The target is a DUF7716 domain-containing protein from Paenibacillus, and the sequence here may be just one domain of it. The site is mostly helical, a run of hydrophobic side chains bordered by polar and charged ones, with a short loop alongside. Against it sits a 64-residue minibinder with two helices. All structures and binding effects described here are computed, and none has been measured.

Target sequence: MSRYETRLEDYRRRERPSYCVFEGLQELVCSVGQLHNNWLYVNVDQWDQDPVQTPIYYLDEHWLEECAEDGTAATNEQDEYIPLWISDRQVQTWFELATFESIVEVLKAARQPVTIQMVIVAVKYYEQHDAYLDYEEVKAVTDLWSVLTKVRNHLTE

Starting binder: RRRSRRERRRRRDSSEEVKEILEAIQKKLELLEKAMEQGDIGDAEEYLEEIWKMFLFLLFFISR

In silico complex, binder last:
């Protein structure tokens, strides 16, 4: 196997669409390993309030430059280019895809089920602390939340 | 600048604080479990309230 042929197998390869709209965090999680690194965009207020359902926008940086040159991009309040067709959605840069993927991969390293709530906790921790929570910490937080809610409901009946 | 913070990956001590808070909560959960097994409902309610306060602090620490 030549070095060139090995590189072609390594190019078993991430897709690089001009854009992709994920209608929620689960769709992004399912797709993250298939995509070339670019920035992800969200409405950050919506993400803070409803992380499960917040749309997430994958936007290719070269494609955005083309949109800016041909007049099909606007600037958001952060002076970032976004496509005109989402200009009213108040989206801004959130994470590089590679960073988001790393957060998910830290959780998957345990080779145990990873729920969407666990991803949310890990992502929000990373947002605030620039650090990873591992699977056991994230699972403990989400499990504890469930248990405490059930016990409280039972005792206050 | 949320996105520019990627270069600052050196906050390992925060993860240790999460672990420490979780361990403290676990010890209180053992007290709650005993109170429930013994039928000491008043004590169980007090332990649960303390645990909820600790847990809400943990969630605030995690996500602010």

We begin with W52->M in the binder's second helix, where the tryptophan lies against the target's L148 and R152. Swap in methionine and the binder ends up a weaker binder by prediction. The variant cannot be placed reliably on the target. A thin, flexible chain probably covers less of this surface than the indole ring does, so W52 stays.

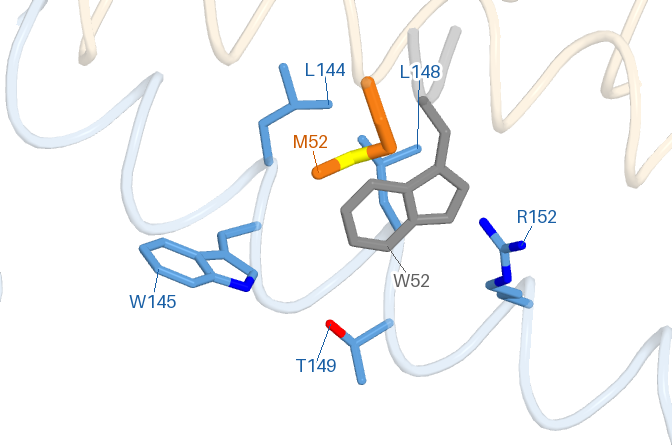
W52->M, laid onto the earlier design's pose near target L148 and R152, with the old side chain gray, the new one orange and target residues blue. These views use one predicted model apiece and draw its polar contacts as dashes; the text counts only contacts that most of the models share.

Next is R64->N at the binder's C-terminus, where the arginine rests against target Q128. As a result of this mutation, predicted affinity increases. N64 makes a backbone hydrogen bond with Q128, and binder S14 gains a hydrogen bond to target Y125, though binder S63 leaves K124. The shorter residue may let the tail settle better. This becomes the working design.

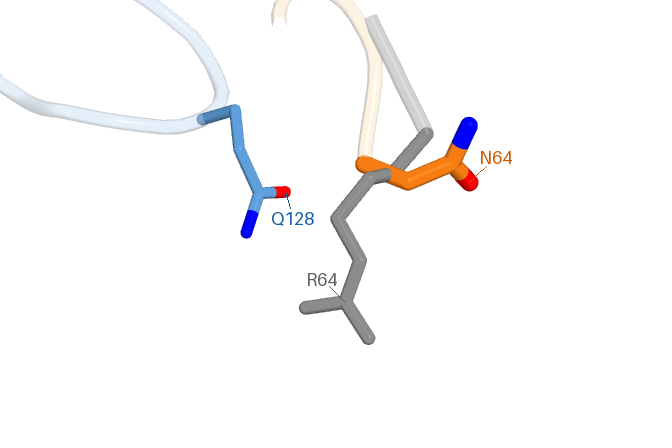
R64->N beside target Q128.

S15->L changes a first-helix serine that hydrogen-bonds to target E137. Incorporating it is expected to reduce affinity, and no trustworthy pose emerges. Leucine has no hydroxyl to offer the carboxylate and puts greasy bulk beside a charge, which likely explains the loss. We keep S15.

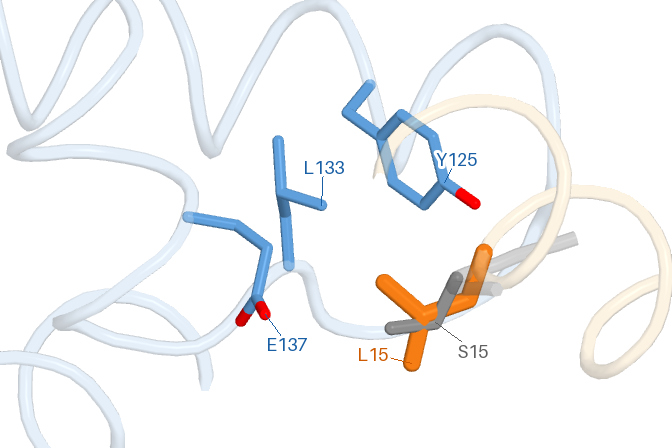
S15->L with target Y125, L133 and E137.

F55->H alters a second-helix ring nestled among the target's V141, L144, W145 and L148. With histidine swapped in, the binder is predicted to be weaker, and its placement becomes uncertain. Histidine is aromatic too, but its nitrogens need polar partners, which this hydrophobic patch presumably supplies poorly. F55 remains.

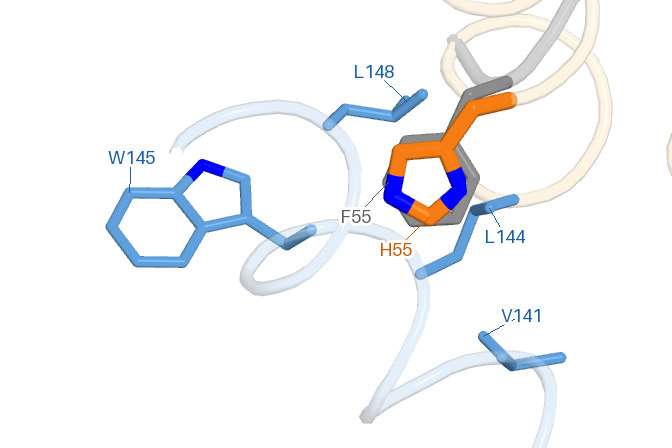
F55->H among target V141, L144, W145 and L148.

W52->M returns in the N64 background, where the tryptophan touches target L148, T149 and R152. Computed affinity decreases as a result. This time there is a pose to read: methionine reaches only L148, while binder L48 picks up R152. That supports the idea that the ring's breadth matters, and the mutation is dropped.

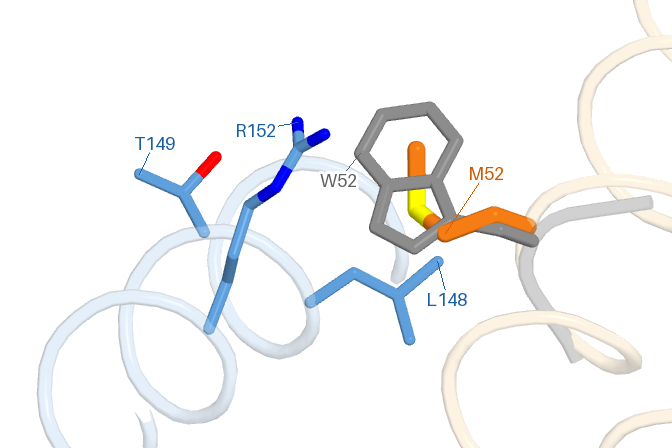
W52->M facing target L148, T149 and R152.

S14->V replaces the first-helix serine that now hydrogen-bonds to target Y125. Incorporating valine is predicted to reduce affinity sharply, leaving no dependable model of the complex. Valine cannot make that side-chain bond, and its branched shape may also sit badly near the start of a helical stretch. The serine stays.

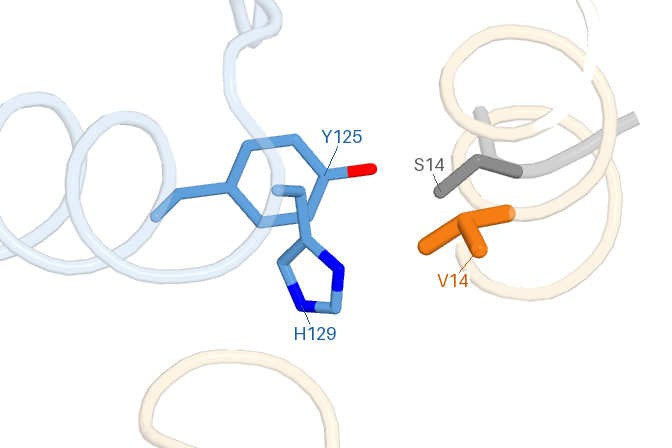
S14->V near target Y125 and H129.

I51->G removes a second-helix side chain that leans on target L148. Swap in glycine and the binder comes out stronger in the prediction. G51 only grazes L148, but the pose shifts, bringing binder L32 onto target V151 and binder L48 onto R152. Glycine usually costs helix stability, so my guess is that the vacated space allows a better overall fit. G51 joins the working design.

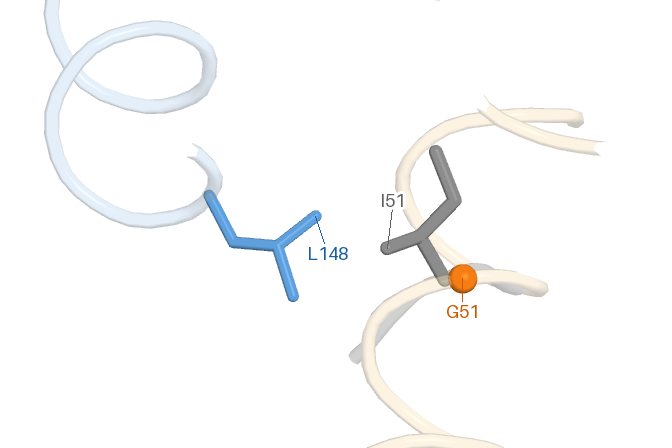
I51->G next to target L148.

The next step pairs V18->T with L59->F. V18, in the first helix, touches target Y125 and L133, and L59, in the second, touches W145. As a result of the pair, predicted affinity decreases steeply, and the binder has no convincing pose. Threonine adds polarity to a hydrophobic contact and phenylalanine may crowd W145, but we cannot apportion the blame. Neither is kept.

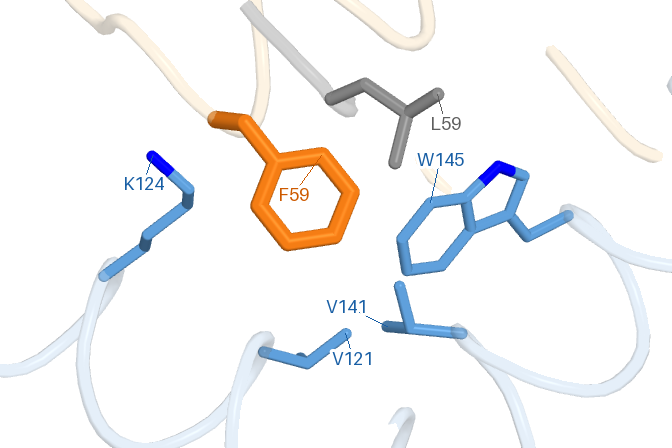
L59->F with target V121, K124, V141 and W145.

W52->D puts an acid in place of the tryptophan, which currently contacts target L148 and R152 and hydrogen-bonds to the L148 backbone. Incorporating it should reduce affinity, according to the calculation. D52 forms a salt bridge with R152, and the pose moves so that binder L22, L29 and M36 meet target V141, L144 and H154, respectively. Apparently these gains do not repay the lost ring and its hydrogen bond, so we retain W52.

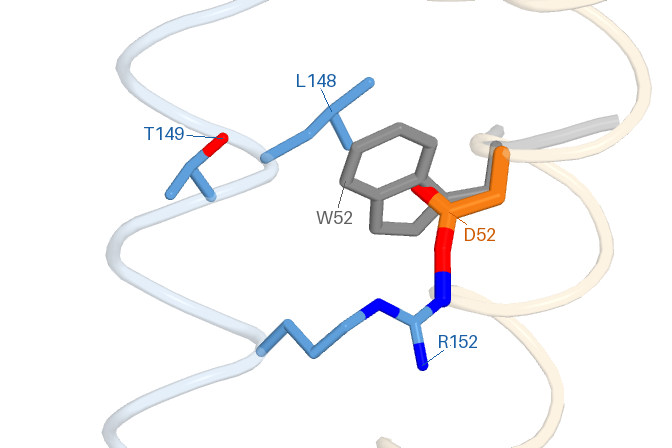
W52->D opposite target L148, T149 and R152.

R11->K changes a first-helix arginine that hydrogen-bonds to the backbone of D130 in the target's loop. Swap in lysine and the binder is predicted to bind much like the working design. K11 lies against D130 and A131 without that bond, suggesting that either long, basic side chain will serve here. We continue with R11.

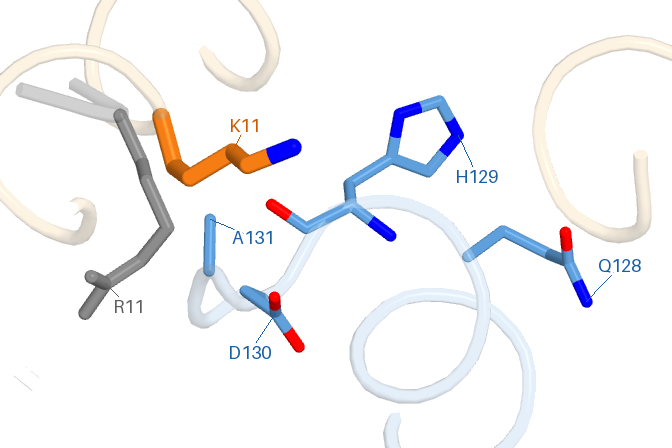
R11->K beside target Q128, H129, D130 and A131.

L58->F enlarges a second-helix residue that only brushes target V141. As a result, modelled affinity falls a long way, and the complex cannot be predicted with confidence. So slight a contact hardly explains this, though the ring may clash with the target or disturb the binder's own core. L58 is left in place.

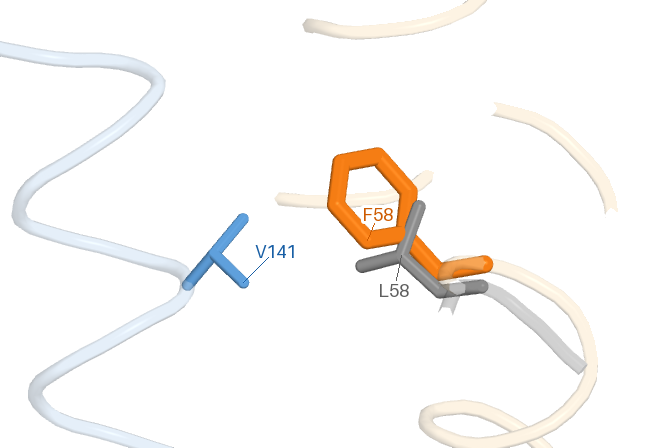
L58->F near target V141.

Now W52->M comes up in the G51 background, with the tryptophan still against target L148 and R152 and bonded to the L148 backbone. Incorporating methionine is predicted to lower affinity. M52 contacts L148 alone; binder L48 also reaches L148, but binder V18 loses Y125. Methionine has no counterpart to the indole NH, which probably adds to the cost of its smaller surface. The working design is unchanged.

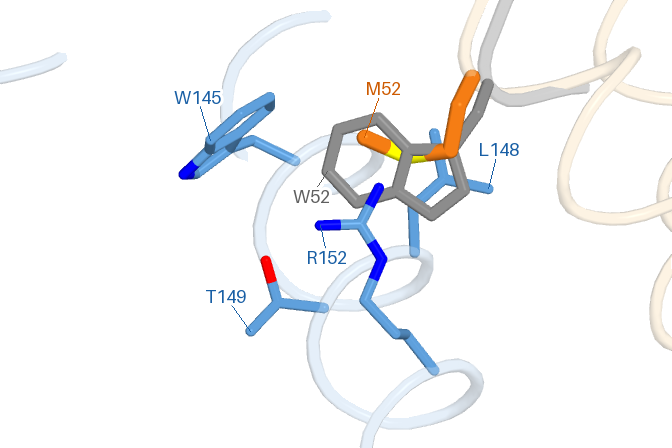
W52->M with target W145, L148, T149 and R152.

W52->E and N64->I arrive together, replacing the ring on target L148 and R152 and the terminal residue that makes a backbone hydrogen bond with Q128. Swap in both and predicted binding ends up about level with the working design. E52 and binder E45 each form a salt bridge with R152, I64 touches target V121, and binder S63 hydrogen-bonds to Q128. Glutamate's longer reach may suit this spot better than aspartate's, or I64 may be offsetting a loss; the pair cannot tell us which. Neither is carried forward.

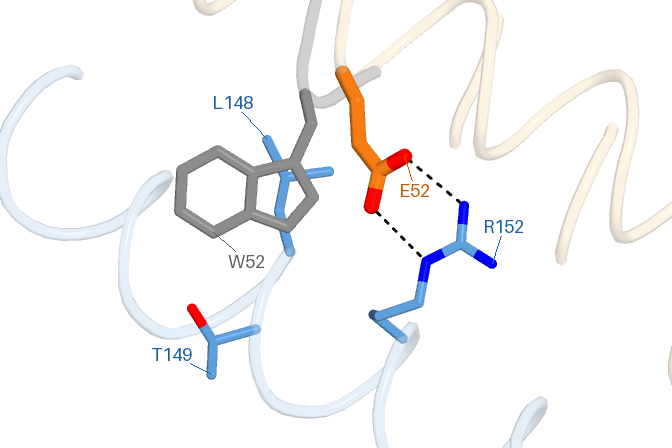
W52->E facing target L148, T149 and R152.

R8->Q changes a first-helix arginine with no persistent target contact. With this mutation, predicted affinity holds. Glutamine finds no steady partner either, so the position seems to contribute little to the interface. R8 stays.

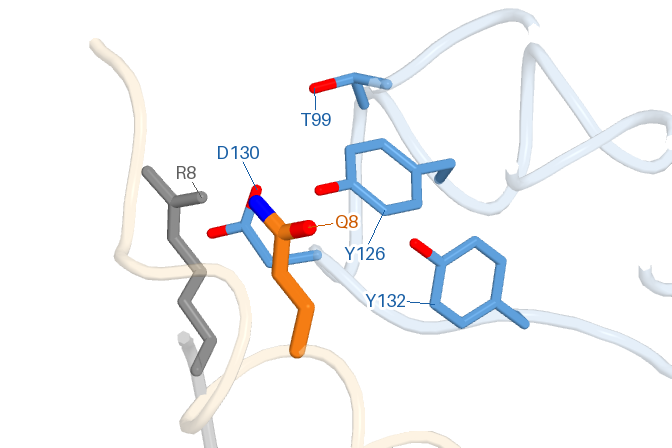
R8->Q with target T99, Y126, D130 and Y132.

A44->W replaces a small second-helix side chain that sits against target L155. Incorporating tryptophan is expected to cut affinity severely, and the variant finds no reliable pose. Where a methyl group already reaches the target, there is probably no room for an indole. We keep the alanine.

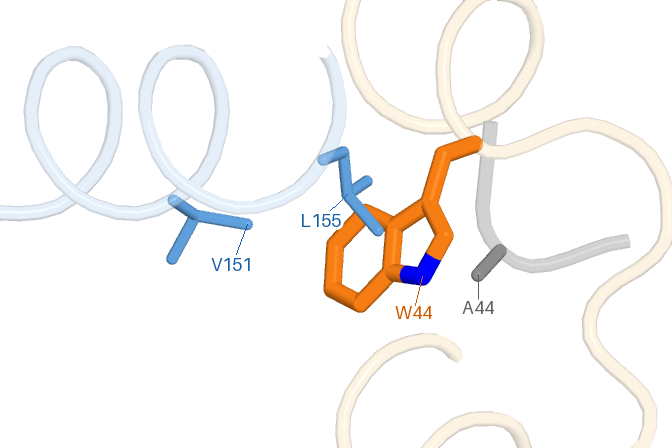
A44->W, laid onto the earlier design's pose near target V151 and L155.

L22->I reshapes a first-helix residue that touches target A140. Swap in isoleucine and we get a stronger predicted binder. I22 contacts A140, V141 and L144, while binder L29 gains V147 and L148. The two side chains are the same size, so branching nearer the backbone seems simply to fit this hydrophobic surface better. I22 enters the working design.

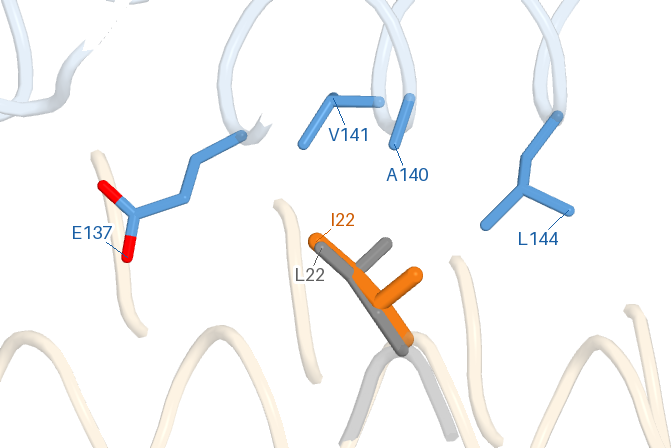
L22->I against target E137, A140, V141 and L144.

With I22 present, W52->M is tried where the tryptophan spans target L148, T149 and R152 and hydrogen-bonds to the L148 backbone. As a result, computed affinity decreases. Methionine again holds only L148, and binder I62 loses target K124. The narrower footprint is still the likely cause, and W52 is retained.

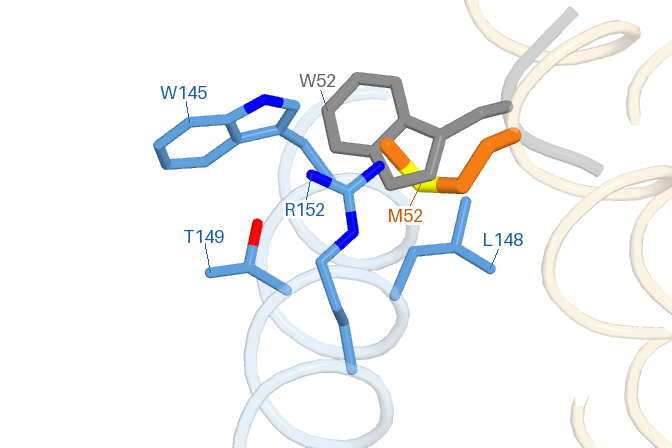
W52->M beside target W145, L148, T149 and R152.

R10->Q and L48->D form the next step. R10, in the first helix, has no lasting target contact, whereas L48, in the second, lies against target V151, R152 and L155. Incorporating both is predicted to reduce affinity greatly, with no credible pose remaining. I suspect the aspartate, a charge pressed against hydrophobic residues even with R152 nearby, but neither mutation is tested alone. Both are discarded.

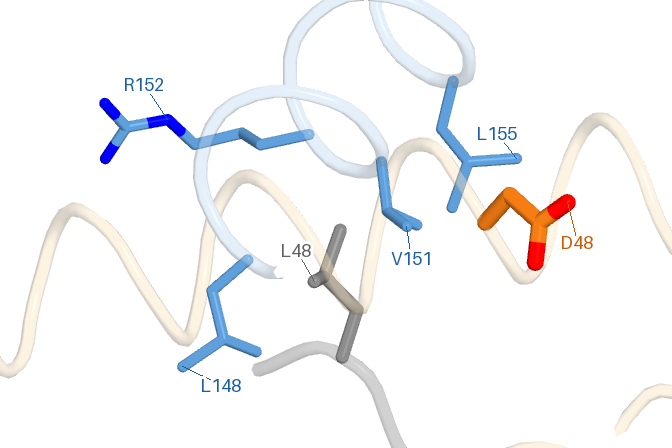
L48->D, laid onto the earlier design's pose near target L148, V151, R152 and L155.

E33->L is combined with F61->V. E33, in the first helix, has no regular target partner, while F61, in the second, rests on target H129 and makes a backbone hydrogen bond with it. Swap in the pair and the binder ends up stronger in the calculation. L33 just grazes target V151, and V61 keeps the backbone bond without the packing. Binder R11 and I62 gain hydrogen bonds to H129 and binder M36 meets V151, while V18 loses target L133, I22 loses L144 and L29 loses L148. A smaller residue may let the binder close in around H129, but the credit cannot be split. Both are kept.

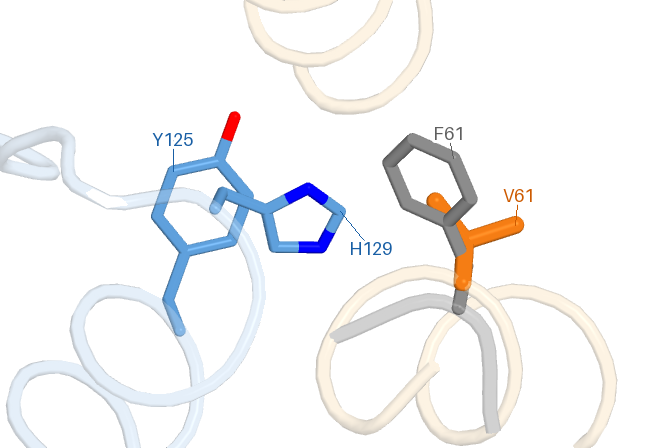
F61->V near target Y125 and H129.

That makes this the best design of the run, carrying R64->N, I51->G, L22->I, E33->L and F61->V. It is predicted to bind far better than the starting design, and its interface is modelled with confidence.

Final binder: RRRSRRERRRRRDSSEEVKEIIEAIQKKLELLLKAMEQGDIGDAEEYLEEGWKMFLFLLFVISN

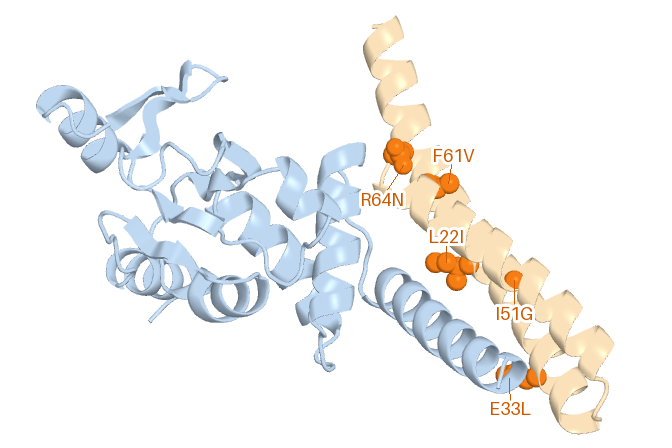
The final complex, with the target pale blue, the binder pale orange and side chains that differ from the start as orange spheres.

What the predictions favor against this target is a well-fitted hydrophobic face with polar contacts at its edge. On the binder's second helix, that means a nonpolar ring at 55 for target V141, L144, W145 and L148, and tryptophan at 52 across L148, T149 and R152. Aliphatic side chains flank them, with L48 against target V151, R152 and L155, L59 against W145, and I62 against V121, Y125 and V141. From the first helix, I22, I25, L29, L32 and M36 follow the target's surface from A140 to V151.

At the polar end, the predictions favor a long, basic residue at binder position 11 near target D130, backbone hydrogen bonds from 61 and 62 to H129, and serines at 14 and 15, although only S15 holds target Y125 in the final model. They also favor less bulk at 51 and 64, where glycine and asparagine do better than the original residues.

The changes predicted to hurt are large aromatics at 44 or 58, hydrophobic replacements for those serines, histidine at 55, methionine or aspartate at 52 and, less certainly, an acid at 48. Glutamate at 52 breaks even only in a pairing that leaves its own effect unknown.